Replacements in a nanobody against a bacterial sulfurtransferase

The target was a bacterial rhodanese-related sulfurtransferase protein.

Target sequence: MMTTLTLSSDELVRRAKARIESLTAEDAVALLDDPGTRFVDLRDVRELQREGTVPGALHCPRGMLEFWVDPDSPYHKEAFDTGQRFVLFCALGHRSALATQQLVEMGFGPVCDIEGGFKAWREAGGAVDKKD

Starting nanobody, numbered sequentially along its chain: QVQLVESGGGMVQPGGSLRLSCAASGFTFSSYSMSWVRRAPGKGPEWVSDIIGKSGRIYYADSVKGRFTISRDNAKNTLYLQMNSLKPEDTALYYCVKIGDVTKSMGGSWGQGTQVTVSS

This is the structural model for those sequences.
Amino acid sequence: MMTTLTLSSDELVRRAKARIESLTAEDAVALLDDPGTRFVDLRDVRELQREGTVPGALHCPRGMLEFWVDPDSPYHKEAFDTGQRFVLFCALGHRSALATQQLVEMGFGPVCDIEGGFKAWREAGGAVDKKD
Amino acid sequence: QVQLVESGGGMVQPGGSLRLSCAASGFTFSSYSMSWVRRAPGKGPEWVSDIIGKSGRIYYADSVKGRFTISRDNAKNTLYLQMNSLKPEDTALYYCVKIGDVTKSMGGSWGQGTQVTVSS
């Protein structure tokens, strides 16, 4: 007999998307050269190695994000201490929606994500930085 | 060659208004996304607002939402920032930024900046 969850992952993502700002992939691509914008790749390092990433993106594993943004955390990263708009992304836009909502609840900002994630970025013709 | 010349800065009291202008030349203005970025004393650049060239969509930092309005006049090659209800924390050098080609990773072109000072 299966346990029925009171909140599905789809519902969590839907709720997050209602409370955050998202860029279309086309608009995100148009902002690549904006010095006021910093892209943050939440994917696993192996995804970056295999598929590449957004040029200039900060790689921040999803599991560390809340600790890296918090200036009172011993894990804090100064890369998050700017007034830039942080644009989070993952593969499909689900993990990044949840992460963005969490940062908004923490009072961190400006922050948004890419609707449809790195897949949509590529489909919109976004540049890709792939390291060997 | 790209030129961006900001104007309209000055000293105002809290609650006041200013309208910044950015005269653009040397590129097809209507084709490019444009941004306002500010730099307060002792701080790095802070994103304020942008208007996307292709989609026309406008985005604002939460700290300025409801108080600032970005606009562009493509016939005059001019970007604007209407700033209302100004606060001391809005004091900064305000830069107009041309965002580059959507397929490249190079940085944008900046103007020289115009100073906004909000002080009693």

All structures and binding effects described here were computed, and none was measured.

1. The mutant I99Y, in CDR3, was predicted to bind far worse than the starting nanobody, which served as the first reference. Ile99 had rested against the target's Leu31 and Asp34, where a helix gives way to a loop. With tyrosine there, the nanobody could not be placed reliably on the target. The larger, rigid ring may have needed more room than this spot offered.

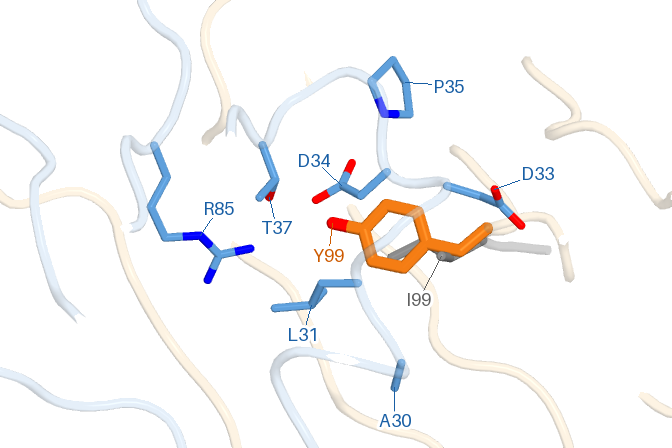
I99Y laid onto the reference pose, with the old side chain gray, the new one orange and target residues, including Leu31 and Asp34, blue. Each close-up shows one of several predicted models, with close polar atoms joined by dashes; the discussion ignores those that don't recur across predictions.

2. With S35F in CDR1, predicted affinity was much lower. Ser35 had only grazed the target's Asp34, and the mutant gave no dependable model of the complex. A plausible reading is that phenylalanine crowded the interface and pushed a nonpolar ring against a charged group.

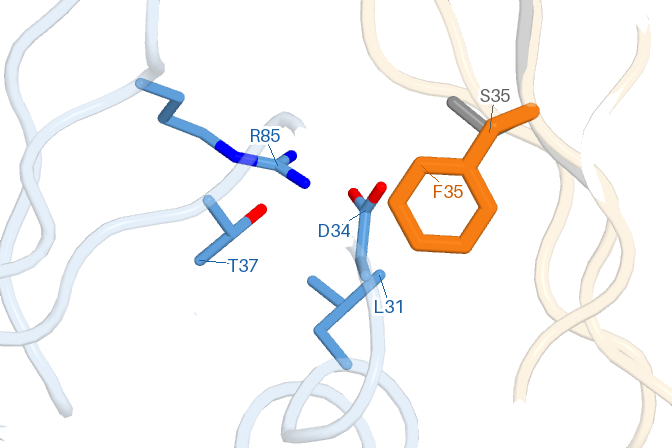
S35F superimposed on the reference pose, beside target Leu31, Asp34, Thr37 and Arg85.

3. The CDR1 replacement S33N ranked far lower than the reference. Ser33 had made marginal contact with Ala30 in the target's helix, and the mutant's binding position was uncertain. Asparagine is also polar but somewhat larger, so space may have been limiting, although so faint a contact explained little.

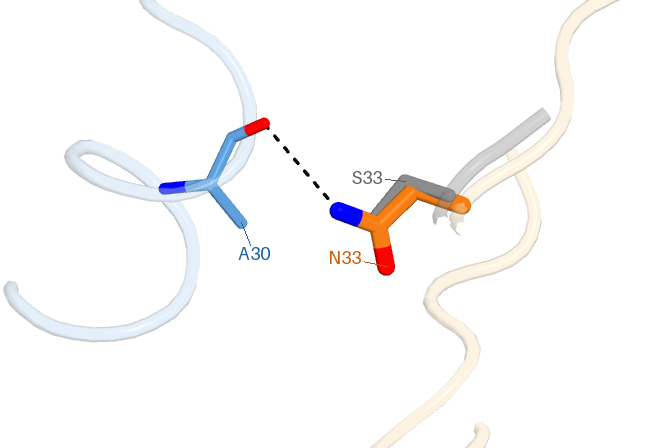
S33N next to target Ala30.

4. R57Y, in CDR2, was predicted to bind much worse. Arg57 had formed a salt bridge with the target's Asp27 and a hydrogen bond with its Thr24. Tyrosine can donate a hydrogen bond but lacks arginine's positive charge and flexible reach. Losing the charge pair probably mattered, though no trustworthy structure showed what the tyrosine did instead.

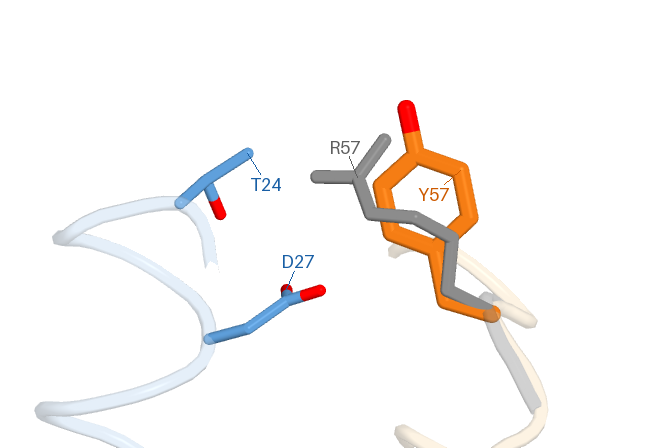
R57Y overlaid on the reference pose, with target Thr24 and Asp27.

5. The CDR1 mutant S35Y ranked far lower. Serine's light touch on target Asp34 again gave way to an unreliable complex. Tyrosine's hydroxyl offered no rescue relative to phenylalanine, which suggested that the bulk shared by the two rings was the main problem.

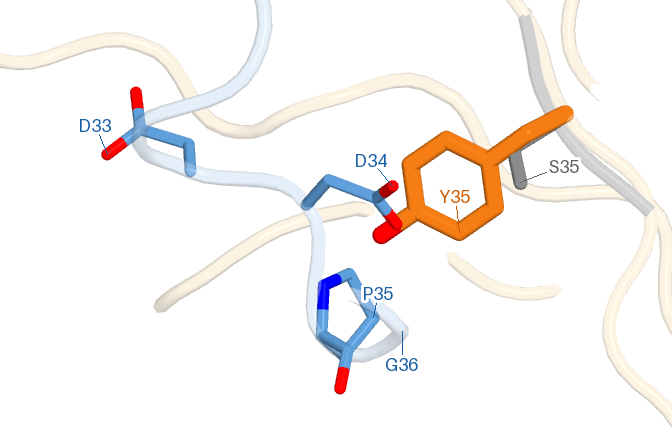
S35Y set onto the reference pose, alongside target Asp33, Asp34, Pro35 and Gly36.

6. Predicted affinity was far lower for D50I in CDR2. Asp50 had lain near the target's Asp34, a potentially repulsive pairing, while forming a salt bridge with its Arg85. Isoleucine removed the charge behind both interactions, and no convincing bound arrangement emerged. The bridge may have been worth more than the repulsion cost, or the branched side chain may have fitted poorly.

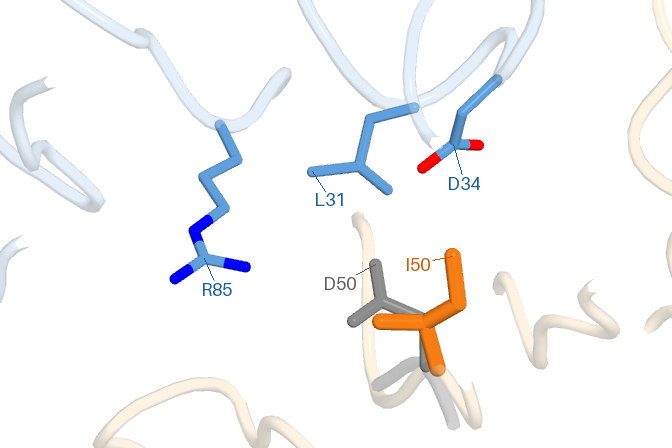
D50I among target Leu31, Asp34 and Arg85.

7. I58M, in CDR2, was predicted to bind better and became the reference. Neither isoleucine nor methionine kept a consistent contact with the target, so contacts did not explain the gain. Since the position lay between the nanobody's interface residues Arg57 and Tyr59, an indirect effect on their placement was possible.

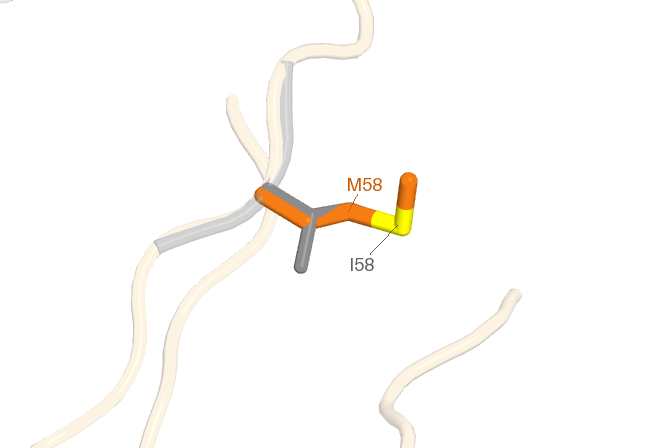
I58M, with no target residue near enough to be drawn.

8. A mutant combining S55R in CDR2 with I99P in CDR3 ranked far lower than the new reference. Ser55 had hydrogen-bonded to target Asp27, and Ile99 had leaned on target Asp34; the mutant's contacts could not be established. Arginine might have been too long for serine's place, while proline restricts the backbone and could have reshaped CDR3. Either replacement, or both, could have been responsible.

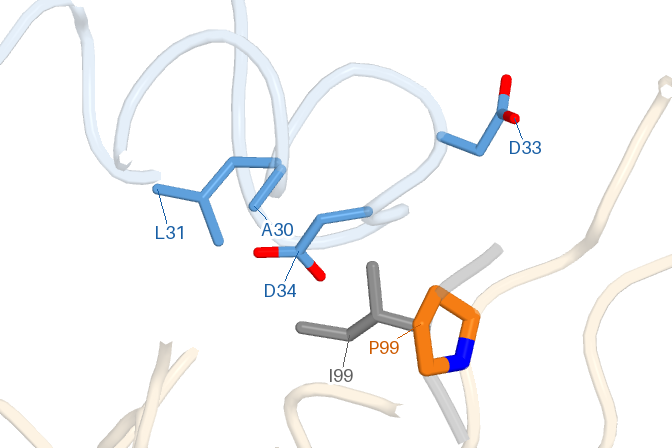
I99P laid onto the reference pose, near target Ala30, Leu31, Asp33 and Asp34.

9. Together, the CDR3 replacements I99L and S105G gave a much lower predicted affinity. Leu99 lay against the target's Leu31 as well as Asp34, the partner of Ile99, and position 105 had no lasting contact before or after. These contacts did not account for the loss. Altered branching at 99 or a looser backbone at 105 might have unsettled the loop, but the two were not separated.

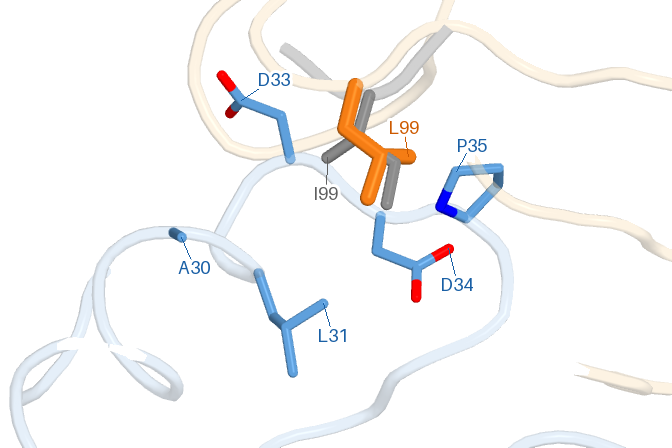
I99L with nearby target residues, including Leu31, Asp34 and Pro35.

10. V102H, in CDR3, ranked higher and joined I58M in the reference. Val102 had simply rested against the target's Asp33, whereas His102 made a hydrogen bond to that residue involving the backbone. A polar residue probably suited this acidic loop better than a purely hydrophobic one, and the new bond may have helped hold CDR3 in place.

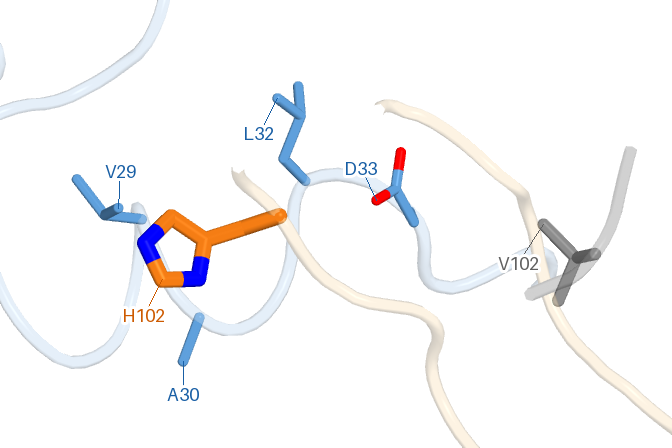
V102H with the previous nanobody laid onto the new pose, near target Val29, Ala30, Leu32 and Asp33.

11. The CDR2 replacement G53A left predicted affinity essentially unchanged and was not kept. Neither residue engaged the target consistently. The added methyl group seemed to be tolerated without contributing anything.

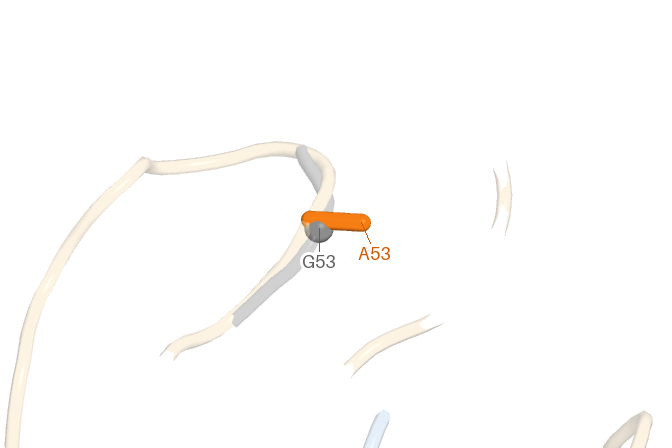
G53A, with no target residue within drawing distance.

12. S55R in CDR2, paired with G100A in CDR3, was predicted to bind far worse. In the reference, Ser55 had hydrogen-bonded to target Asp27 and Gly100 had just brushed target Asp33. The mutant had no well-defined placement. Both mutants containing S55R thus fared badly, casting suspicion on arginine despite its complementary charge. However, it was never tested alone, and alanine could also have crowded or strained CDR3.

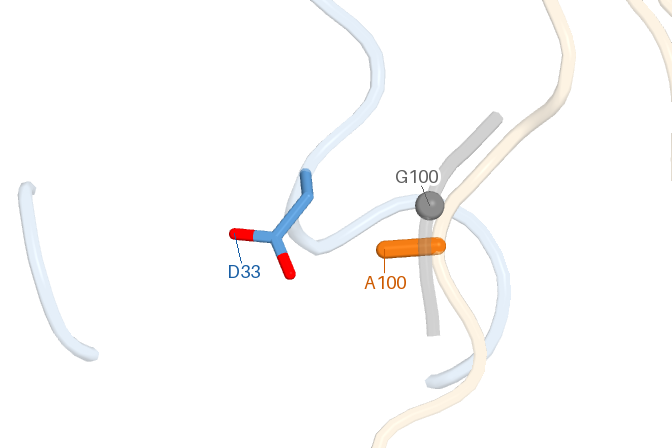
G100A beside target Asp33.

13. S31D, in CDR1, ranked about level with the reference, which was retained. Neither serine nor aspartate had a regular partner on the target, consistent with a position where an added negative charge mattered little.

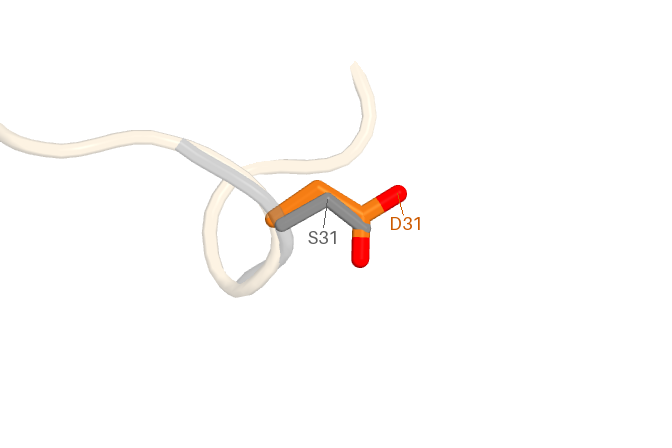
S31D, with no target residue close enough to appear.

14. Combining S31D in CDR1 with M106N in CDR3 gave a higher predicted affinity, and both were carried into the reference. Position 31 still made no sustained contact. Met106 had formed a backbone hydrogen bond with target Asp33, whereas Asn106 had no persistent partner, so the contacts left the gain unexplained. Because S31D alone had been neutral, the comparison pointed to M106N, by itself or in concert with Asp31. Perhaps asparagine favored a more suitable loop shape.

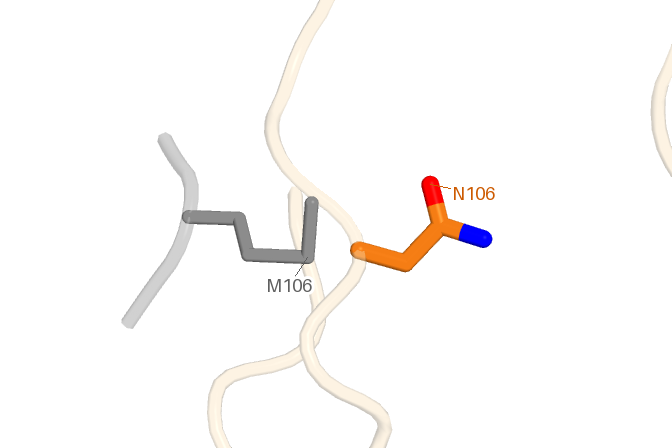
M106N with the previous nanobody laid onto the new pose and no target residue close enough to draw.

15. The double CDR2 mutant R57H and Y59W ranked far lower. Arg57 had supplied the salt bridge to target Asp27 and the hydrogen bond to target Thr24. Tyr59 had lain against the target's Glu21, Leu23 and Asp27, also hydrogen-bonding to the last. No reliable complex was obtained for the mutant. Histidine is shorter than arginine and mostly neutral, and tryptophan is bulkier than tyrosine and lacks its hydroxyl, so either could have disrupted this network.

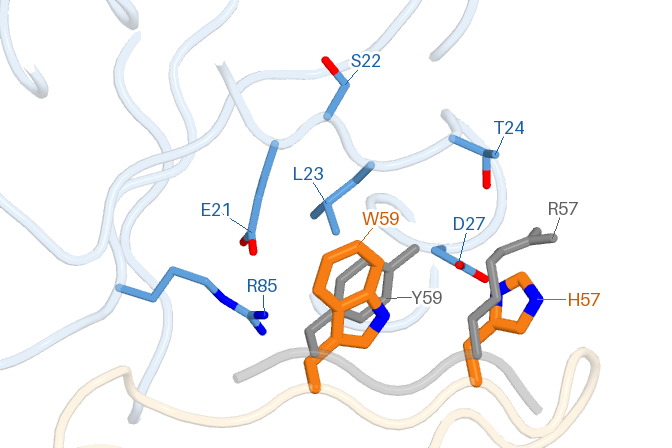
R57H and Y59W, with target residues including Glu21, Leu23, Thr24 and Asp27.

The best design overall was mutant 14, carrying S31D, I58M, V102H and M106N. It was predicted to bind far better than the starting nanobody, and its interface was modelled with confidence.

Final sequence: QVQLVESGGGMVQPGGSLRLSCAASGFTFSDYSMSWVRRAPGKGPEWVSDIIGKSGRMYYADSVKGRFTISRDNAKNTLYLQMNSLKPEDTALYYCVKIGDHTKSNGGSWGQGTQVTVSS

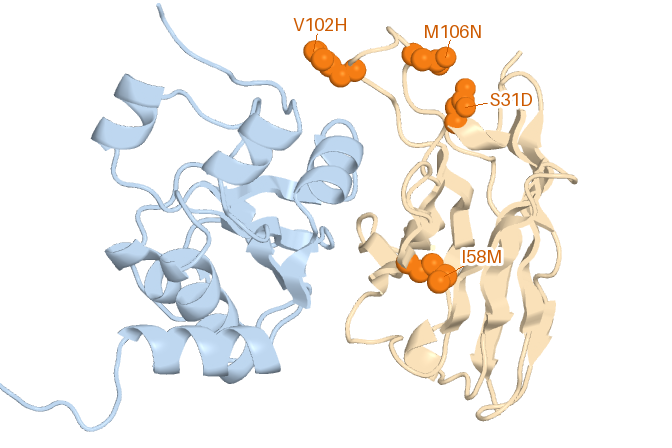
The whole final complex, with the target pale blue, the nanobody pale orange and the side chains that differ from the start as orange spheres.

The predictions favored a binder that surrounded the target's Asp27 with polar partners: a small hydrogen-bonding Ser55, a long, positive Arg57 and an aromatic Tyr59 with its hydroxyl. Beside them, the nanobody's Ile52 provided nonpolar packing against target Asp27 and Leu31, and its acidic Asp50 paired with target Arg85.

Along the target's stretch from Leu32 to Asp34, the preferred CDR3 had a branched, hydrophobic Ile99 against Asp34 and a polar His102 that touched Leu32 and hydrogen-bonded to Asp33. The nanobody's Met58 and Asn106, the latter tested only with Asp31, were also favored, apparently for indirect reasons.

Framework residues completed the modelled interface, although none was varied. The nanobody's Trp47 lay against target Gly36, Arg85 and Pro110 and shared a backbone hydrogen bond with target Gly83. Its Glu46 also touched Gly83, its Trp110 rested on target Pro35, and its Lys65 formed a salt bridge with target Glu21.

The predictions disfavored aromatic rings at nanobody positions 35 and 99, asparagine at 33, and the replacements that removed the charge at 50 or 57. Changes at 55, 59, 100 and 105 appeared only in poorly ranked pairs, so the case against each was weaker. Overall, the favored design kept small serines at 33 and 35, preserved the charge pairs and hydrogen bonds of CDR2, and changed residues around that core.